The surface that the binder covers on DNA polymerase III subunit chi, from Thiopseudomonas alkaliphila, is a mixed one: two tryptophans and an arginine on helices, flanked by loops that offer aromatic, aliphatic and proline side chains beside polar and acidic ones. In bacteria, chi belongs to the clamp-loader assembly of the replicative polymerase. The binder is a nanobody, a single antibody domain that reaches its target mainly through three variable loops, CDR1 to CDR3. Structures and outcomes alike are computed by a prediction model, and no experiment has confirmed them.

Target sequence: MRVEFYVLPSQDNADRLRAACRLAVKAWRANWPTIIRCADEAEAETVNQLLWTFRSDCFIPHDLITENPQSPVLIASDHSLPNNQGLLISLHPTPYAEPNHFSRIIEIVNQAPNTLQQCRQNFVHYRKLQLNPQRVEL

Starting binder sequence: QVQLVESGGGLVRPGGSLRLSCAASGSSISNMDMGWYRQAPGKQRELVARINYKGRTNYADSVKGRFTISRDNAKNAVYLQMNSLKPEDTAVYYCNAIRVTRGRGEYWGQGTQVTVSS

Folding the sequences together gives this model.
Amino acid sequence: MRVEFYVLPSQDNADRLRAACRLAVKAWRANWPTIIRCADEAEAETVNQLLWTFRSDCFIPHDLITENPQSPVLIASDHSLPNNQGLLISLHPTPYAEPNHFSRIIEIVNQAPNTLQQCRQNFVHYRKLQLNPQRVEL
Amino acid sequence: QVQLVESGGGLVRPGGSLRLSCAASGSSISNMDMGWYRQAPGKQRELVARINYKGRTNYADSVKGRFTISRDNAKNAVYLQMNSLKPEDTAVYYCNAIRVTRGRGEYWGQGTQVTVSS
């Protein structure tokens, strides 16, 4: 299992959402089951809409987990997540309780102070679980 | 394998209407997200309209209120009703299908020409 923290240079939350969408496209094209875990239902709806529109030349299948839990790209918040051994893309402030459901976890962070504080807490959490988290500057 | 065949294109005057059809074969579209894209000469292909397997739709801003996407799973077909056509709508229109379940795949038709001209 790999745990990575993708660190964006901006403080704008919209950039985190767009990065999550770009990663989801890459994962779908590589045939990885993918879940985007958002902070709350409002953010999940925003990401759901953004995936409909953020690229003018392609589209990927995606659903809120409450609407179709079998979708190859799921958008969730505080839901119980399936063990699909795929990619978890996290925008959520805290780690998912069952990291072993996934083969890869990517936490998307930026320079906003609250997000950096959450990043430090989540990094320590994964390290205590002996998951050897890595930082990737973008 | 899934094959998609578009029809209904042609020459129409500004303000006119056309209805495009996309007939699918090889598999049912009931488990597919469907869409229409278009590409004008020298331009990038762009999304026009999407309809997911449950019937939820989304439209490009440039066509909202003028175009309507629909699906008929019993006929294994998707349609694009295009009203109030403008010269800027001139393009080749492509049908697209994406599986929403296991066995992921993406399929494209060969396109149908729409020309809006006096």

Residues are numbered sequentially along each chain, not by an antibody scheme. In the starting model, the nonpolar center of the contact is Ile98 in the binder's CDR3, which rests against the target's Trp28, Phe59 and Pro61. Framework residue Tyr37 also meets Phe59, and the backbone of Leu47 hydrogen-bonds to that of Ser56. From CDR2, Arg50, Asn52 and Asn58 lie against the target's Trp52, with Arg50 reaching Phe59 too. Tyr53 hydrogen-bonds to Asn68, and Lys54 to the backbone of Glu67. Each variant below is built on the incumbent, the best design so far, and compared with it.

The first variant carries two replacements, N58G in CDR2 and G103D in CDR3. Asn58 lies against the target's Trp52, while Gly103 has no lasting contact. Together the replacements are predicted to boost binding, and the variant becomes the incumbent. Gly58 now only grazes Trp52, and Asp103 still meets nothing steadily; the one gain is elsewhere, where the binder's Asp33 in CDR1 comes to rest on Phe59. The edited residues' own contacts do not explain the improvement, though a smaller residue at 58 may simply suit the space there.

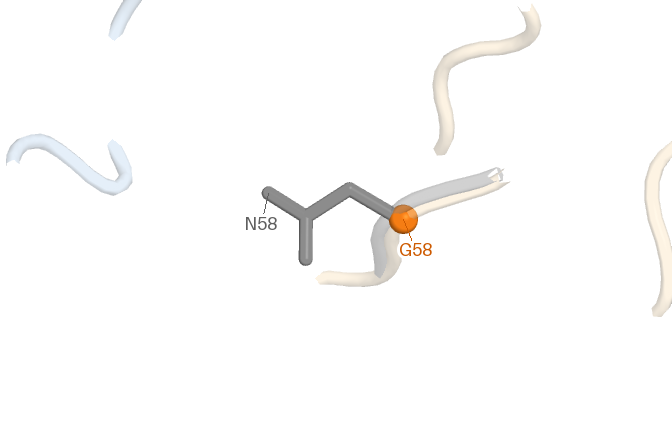
The N58G replacement, with the old side chain in gray and the new one in orange, the old binder being laid onto the new pose; no target residue is close enough to be drawn. The close-ups each come from a single predicted structure, whose polar contacts are dashed; only those that persist from model to model count as bonds in the text.

The next variant combines Y53D in CDR2 with E106D in CDR3. In the incumbent, Tyr53 lies against the target's Asp63 and hydrogen-bonds to it, and Glu106 lightly meets Trp28. The pair is predicted to diminish binding severely, so the incumbent stays. The model settles on no trustworthy placement for this variant, which leaves its new contacts unreadable. A likely contributor is charge, since Asp53 would bring a second negative group towards Asp63, but the two replacements cannot be separated.

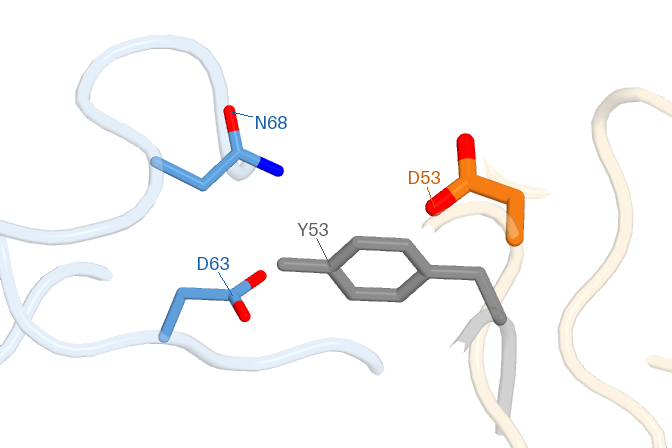
The Y53D replacement, with the target's Asp63 and Asn68.

R50Q is a single replacement in CDR2. Arg50 hydrogen-bonds to the backbone of the target's Trp52 and lies against the side chains of Trp52 and Phe59. The change is predicted to leave binding about where it was, and the incumbent is kept. Gln50 reproduces every one of those contacts. Losing the positive charge seems to matter little here, presumably because glutamine is still polar enough to hold the same hydrogen bond.

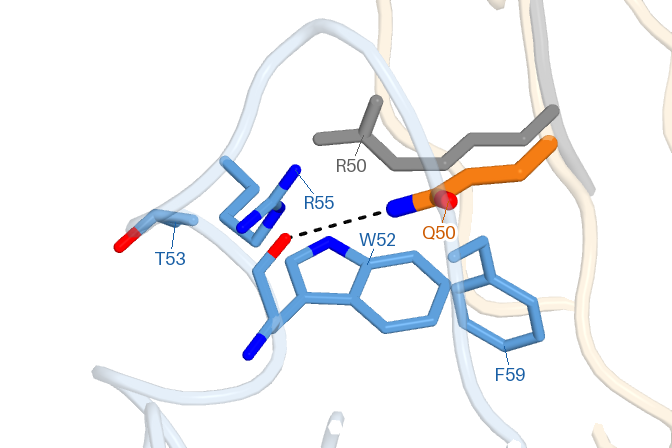
The R50Q replacement, with the target's Trp52, Thr53, Arg55 and Phe59.

G58I returns to the position that became glycine in the first variant. Gly58 makes only a light contact with the target's Trp52. On its own, this replacement is predicted to diminish binding, and the incumbent remains. No dependable pose emerges, so the contacts of Ile58 cannot be described. Isoleucine is nonpolar, which might seem to suit a tryptophan, but it is also far bulkier than glycine, and size is the likelier problem.

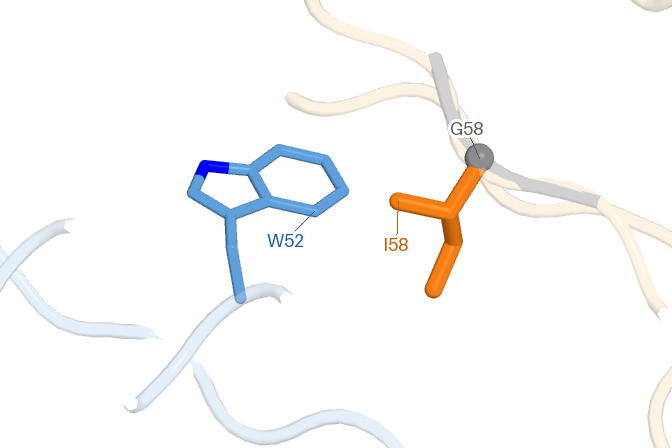
The G58I replacement, with the variant laid onto the earlier design's pose and the target's Trp52 drawn.

R50I tests the Arg50 position again, alone. The arginine still holds its hydrogen bond to the backbone of Trp52 and its packing against Trp52 and Phe59. Isoleucine here is predicted to boost binding, and the variant becomes the new incumbent. Ile50 gives up the hydrogen bond but keeps both aromatic neighbors. The probable reason is polarity: a nonpolar side chain suits two aromatic rings better than a charged one does.

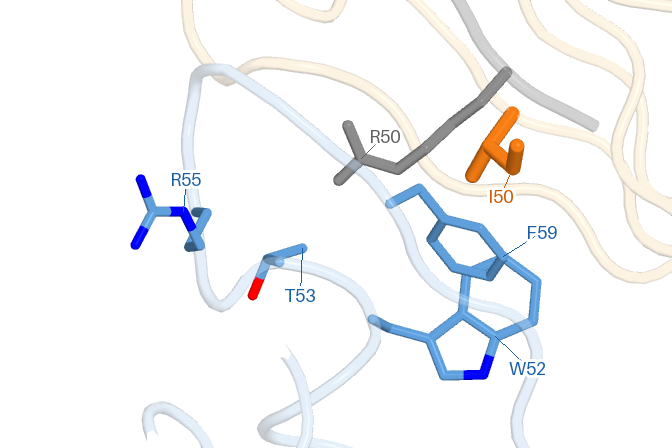
The R50I replacement, with the target's Trp52, Thr53, Arg55 and Phe59.

Three replacements in CDR3 come next: I98L, V100T and R102P. Ile98 lies against the target's Trp28 and Pro61; Val100 skims Pro61, Asn68, Gln70, Ser71 and Pro72; and Arg102 lightly meets Gln70. As a set they are predicted to boost binding, and the variant takes over as the incumbent. Leu98 reaches Trp28, Phe59, Ile60 and Pro61, the backbone of residue 100 hydrogen-bonds to Asn68, and Pro102 packs against Gln70. The wider nonpolar contact of Leu98 is a plausible source of the gain, but nothing here separates it from the other two.

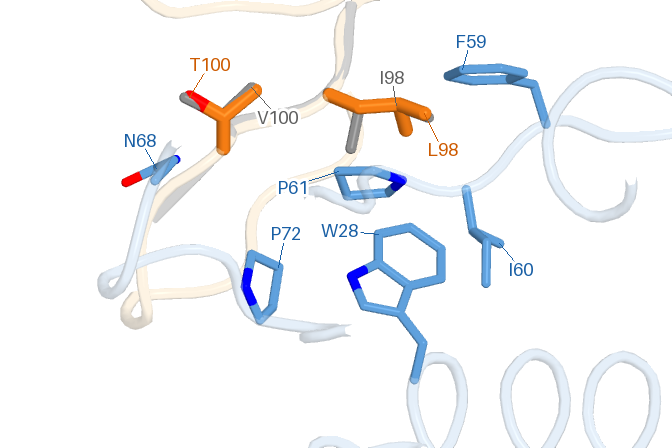
The I98L and V100T replacements, with the target's Trp28, Phe59, Ile60, Pro61, Asn68 and Pro72.

G105I alters CDR3 near its end, where Gly105 has only a slight contact with the target's Trp28. This single replacement is predicted to diminish binding, leaving the incumbent in place. Ile105 finds no steady partner, and the effects spread to its neighbors. Leu98 loses Phe59 and Ile60, and Glu106 loses Trp28, while Leu47 gains Phe59, Tyr53 a hydrogen bond to Asn68, and Thr100 a contact with Trp28. The bulk of isoleucine probably disturbs the loop around it.

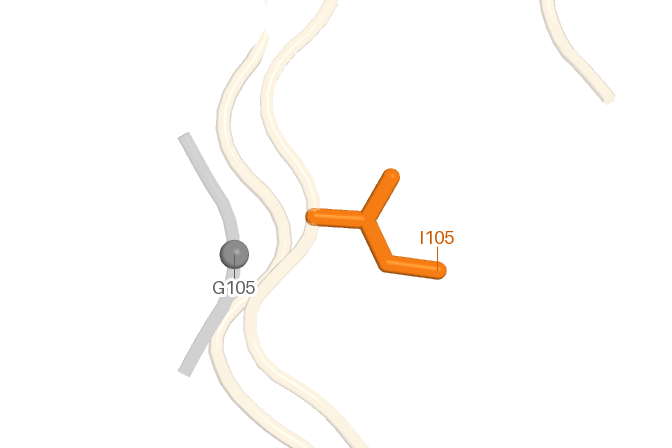
The G105I replacement, with no target residue close enough to be drawn.

The following variant joins R56Y and G58R in CDR2 with R99P in CDR3. Arg56 hydrogen-bonds to the target's Gln49 and lies against Trp52, Gly58 only grazes Trp52, and Arg99 lightly meets Pro61 and Pro72. The combination is predicted to diminish binding by a wide margin, and the incumbent stands. Tyr56 keeps Trp52 but loses Gln49, and Pro99 changes nothing. Arg58 gains much, with packing on Trp52 and hydrogen bonds to the backbones of Trp52, Arg55 and Cys58, and Arg104 gains Pro72. Yet the framework loses its ties to Phe59, Cys58 and Ser56 through Tyr37 and Leu47. The large Arg58 may be displacing the domain, although three replacements share the blame.

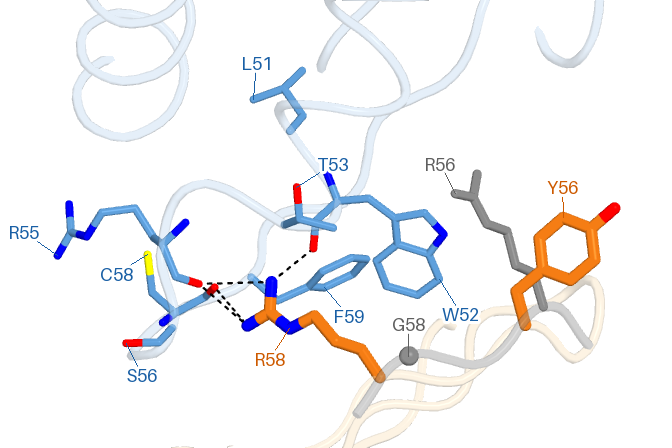
The G58R and R56Y replacements, with the target's Leu51, Trp52, Thr53, Arg55, Ser56, Cys58 and Phe59.

T101N and E106D are paired next, both in CDR3. Thr101 lightly meets the target's Gln70 and Pro72; Glu106 lies against Trp28 and forms a salt bridge with Arg29. The pair is predicted to weaken binding greatly, and the incumbent is unchanged. Again the model offers no reliable pose to read. Aspartate keeps the negative charge but is shorter than glutamate, so it may reach Arg29 less well; how much T101N contributes is unknown.

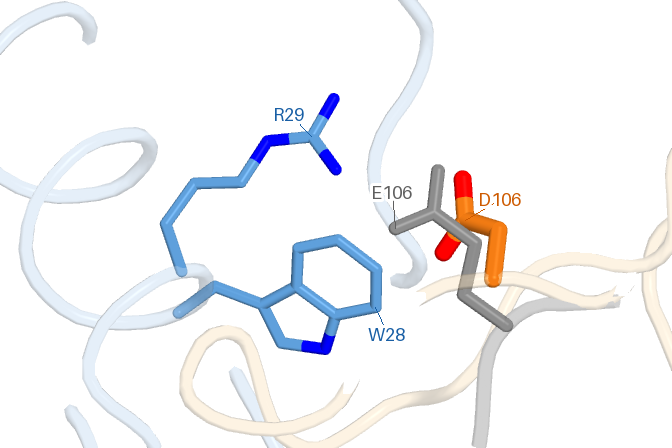
The E106D replacement, with the variant laid onto the earlier design's pose and the target's Trp28 and Arg29 drawn.

T101S isolates a change at position 101. The threonine's contacts with Gln70 and Pro72 of the target are slight. Even so, serine is predicted to diminish binding, and the incumbent holds. Ser101 has no steady contact at all, while Arg104 picks up a hydrogen bond to the backbone of the target's Trp32. Serine is smaller than threonine by one methyl group, and that lost surface is the simplest explanation, if a modest one.

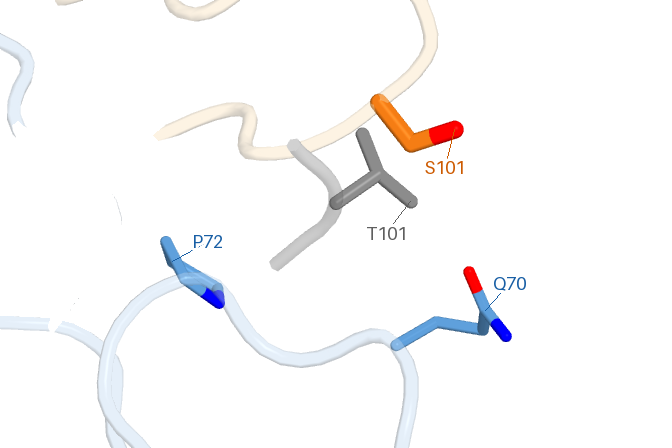
The T101S replacement, with the target's Gln70 and Pro72.

R104K swaps one positive residue of CDR3 for another. Arg104 lies against the target's Trp28 and Asn31 and hydrogen-bonds to Asn31 and to the backbone of Trp28, despite sitting close to the like charge of Arg29. The predicted effect on binding is negligible, so the incumbent is retained. Lys104 keeps the packing on Trp28 and Asn31 and exchanges the old hydrogen bonds for one to the backbone of Arg29. A long, positively charged side chain seems to be enough at this position.

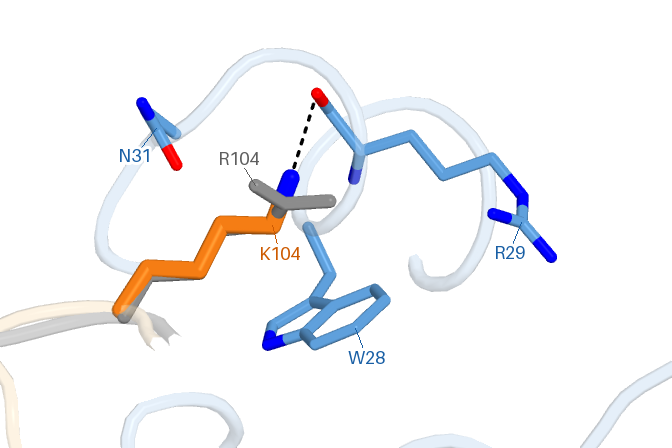
The R104K replacement, with the target's Trp28, Arg29 and Asn31.

K54R in CDR2 and T101L in CDR3 are tried together. Lys54 has a slight contact with the target's Glu67, and Thr101 grazes Gln70 and Pro72. The two are predicted to diminish binding heavily, and the incumbent persists. Both new residues in fact touch more: Arg54 packs against Glu67 and Leu101 against Gln70, while Arg56 forms a salt bridge with Glu67 and Thr100 reaches Pro61 and Pro72. In exchange, Arg56 releases Gln49, Leu98 loses Ile60 and Glu106 loses Trp28. Those losses may outweigh the gains, but the contacts alone do not account for so large a drop.

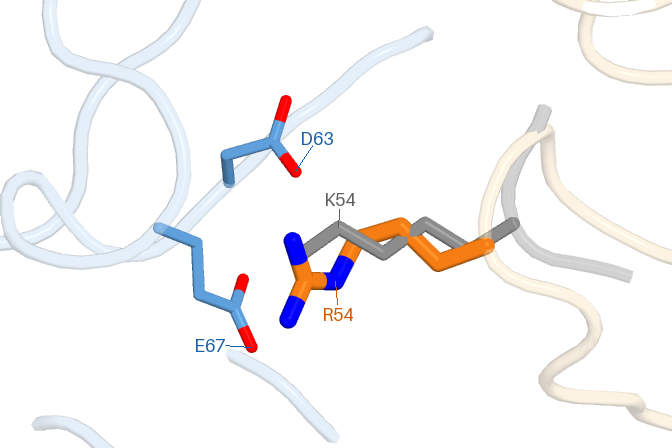
The K54R replacement, with the target's Asp63 and Glu67.

I50R and L98I restore the starting residues at two positions. Ile50 lies against the target's Trp52 and Phe59, and Leu98 against Trp28, Phe59, Ile60 and Pro61. Together they are predicted to diminish binding, and the incumbent stays. Arg50 regains its hydrogen bond to the backbone of Trp52 and keeps both rings; Ile98 loses Ile60. Elsewhere, Leu47 gains Phe59, Tyr53 a hydrogen bond to Asn68 and Thr100 a contact with Pro61, while Glu106 lets go of Trp28. The result fits a preference for a nonpolar residue at 50, though the share due to position 98 is open.

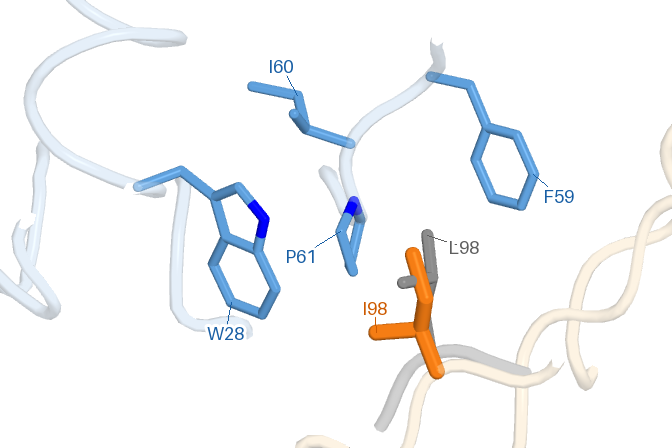
The L98I replacement, with the target's Trp28, Phe59, Ile60 and Pro61.

Another triple variant brings Y53V and G58S in CDR2 and R99K in CDR3. Tyr53 packs against the target's Asp63 and hydrogen-bonds to it, Gly58 grazes Trp52, and Arg99 skims Pro61 and Pro72. Binding is predicted to fall drastically, and the incumbent is kept. The placement is too uncertain for contacts to be read. Valine's side chain cannot form a hydrogen bond to Asp63 as tyrosine does, which may be part of the cause, but no single replacement can be held responsible.

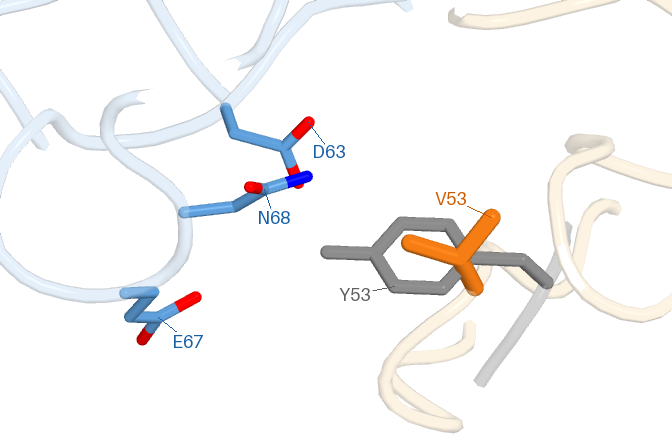
The Y53V replacement, with the target's Asp63, Glu67 and Asn68.

R56L and L98M form the next pair. Arg56 hydrogen-bonds to the target's Gln49 and lies against Trp52, and Leu98 spans Trp28, Phe59, Ile60 and Pro61. The variant is predicted to diminish binding, so the incumbent carries on. Leu56 keeps Trp52 without the hydrogen bond, and Met98 keeps all its partners but Ile60. Leu47 and Ile50 gain the target's Phe54, while Tyr37 loses Cys58. The reduced contact at 98 and the missing polar contact at 56 could each contribute.

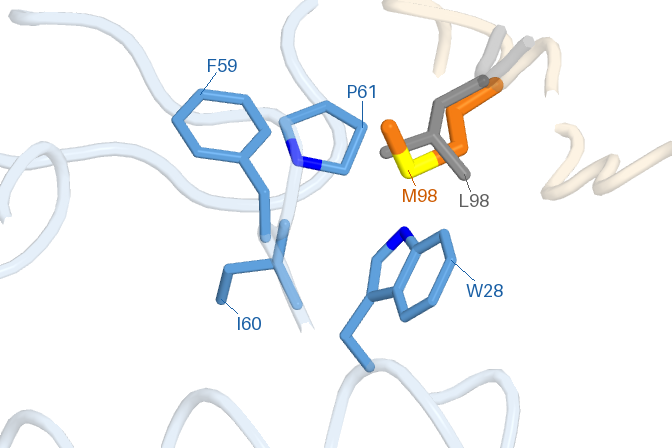
The L98M replacement, with the target's Trp28, Phe59, Ile60 and Pro61.

R56E and L98A touch the same two positions, starting from the same contacts: Arg56 with the target's Gln49 and Trp52, and Leu98 with its four nonpolar neighbors. This pair, too, is predicted to diminish binding, and the incumbent is not displaced. Glu56 still packs against Trp52 but drops Gln49, and Ala98 retains only Pro61. Alanine is probably too small to fill the place of leucine, though the reversed charge at 56 may also count.

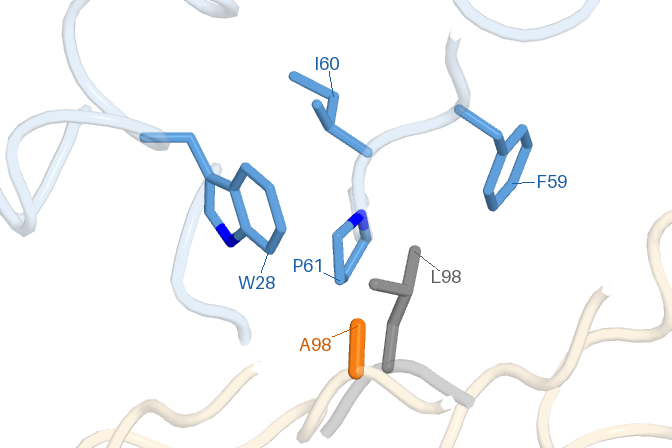
The L98A replacement, with the target's Trp28, Phe59, Ile60 and Pro61.

R56L appears again, now with P102V in CDR3. Arg56 contributes its hydrogen bond to Gln49 and its packing on Trp52, and Pro102 lies against the target's Gln70. Predicted binding barely moves, and the incumbent stays. Leu56 holds Trp52 but not Gln49, while Val102 trades packing for a backbone-to-backbone hydrogen bond with Gln70. Leucine is evidently tolerable at 56 in this pairing, perhaps because its nonpolar side chain still covers Trp52.

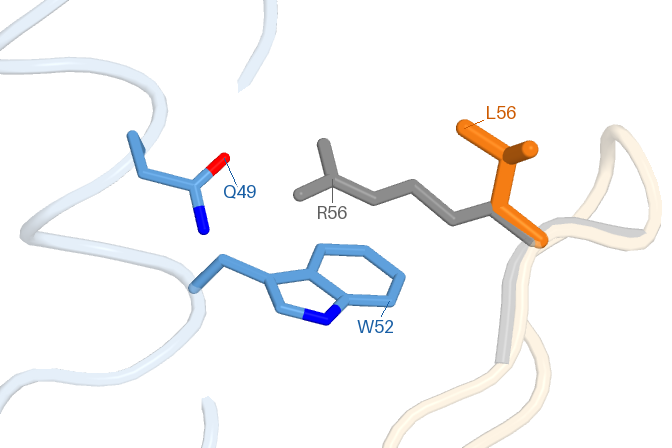
The R56L replacement, with the target's Gln49 and Trp52.

T57F in CDR2 and L98R in CDR3 are introduced together. Thr57 has a slight contact with the target's Trp52, and Leu98 covers Trp28, Phe59, Ile60 and Pro61. The pair is predicted to diminish binding profoundly, and the incumbent remains. Phe57 touches Trp52 as lightly as before. Arg98 keeps Trp28 and Pro61 and hydrogen-bonds to the backbone of Phe59, but Tyr37 loses both Cys58 and its hydrogen bond to the Phe59 backbone. A charged residue amid nonpolar neighbors is the likely fault, with T57F not excluded.

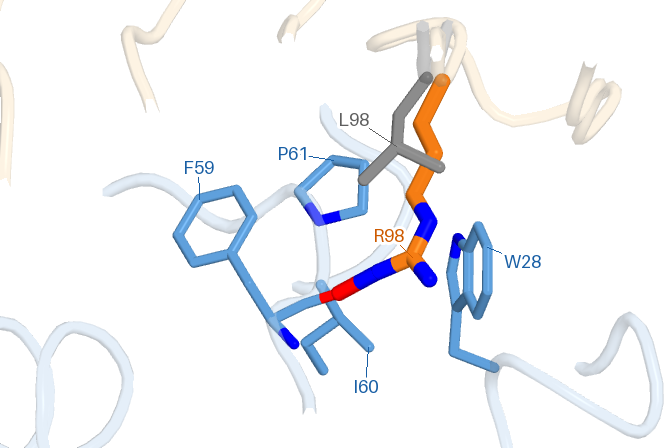
The L98R replacement, with the target's Trp28, Phe59, Ile60 and Pro61.

The best design overall is therefore the variant that brought in I98L, V100T and R102P, on top of N58G, G103D and R50I. It is predicted to bind far better than the start, and its modelled interface is held with moderate confidence.

Final binder sequence: QVQLVESGGGLVRPGGSLRLSCAASGSSISNMDMGWYRQAPGKQRELVAIINYKGRTGYADSVKGRFTISRDNAKNAVYLQMNSLKPEDTAVYYCNALRTTPDRGEYWGQGTQVTVSS

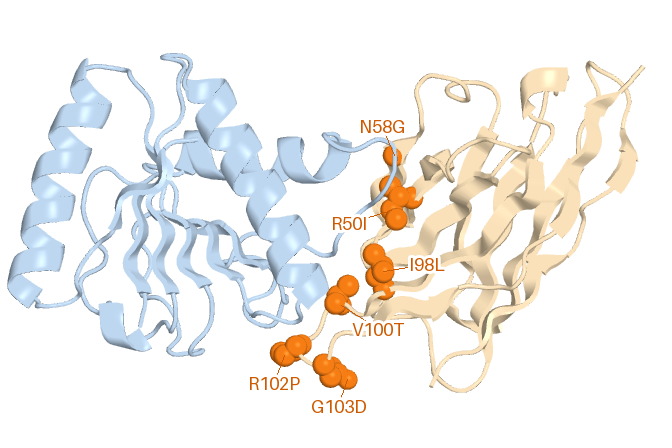
The whole final complex, with the target in pale blue, the binder in pale orange, and the side chains that differ from the start as orange spheres.

For this target, the predictions favor a nonpolar center ringed by polar contacts. Position 98 of the binder faces Trp28, Phe59, Ile60 and Pro61, and leucine is the best residue tried there; isoleucine, methionine, alanine and arginine all appear in weaker variants, though always beside another replacement. Position 50 favors isoleucine against Trp52 and Phe59, while glutamine merely equals arginine.

Around that center, Tyr53 is worth keeping for its contact with Asp63, since both variants that lack it fare much worse, albeit in combinations. Glu106 pairs with Arg29, and its shortening to aspartate occurs only in poor variants, again never alone. Position 104 accepts arginine or lysine, which suggests that a long, positive side chain suffices beside Trp28 and Asn31. Position 56 needs to cover Trp52, and leucine may serve as well as arginine.

Small residues matter too. Glycine at 58 is favored over isoleucine in a direct test, and arginine and serine there appear only in weak combinations. Glycine at 105 is likewise better than isoleucine, and threonine at 101 better than serine. What to avoid, on these predictions, is bulk at 58 and 105, charge at 98, and a negative residue at 53 facing Asp63. The roles of Asp103, Thr100 and Pro102 remain unsettled, because none was introduced alone.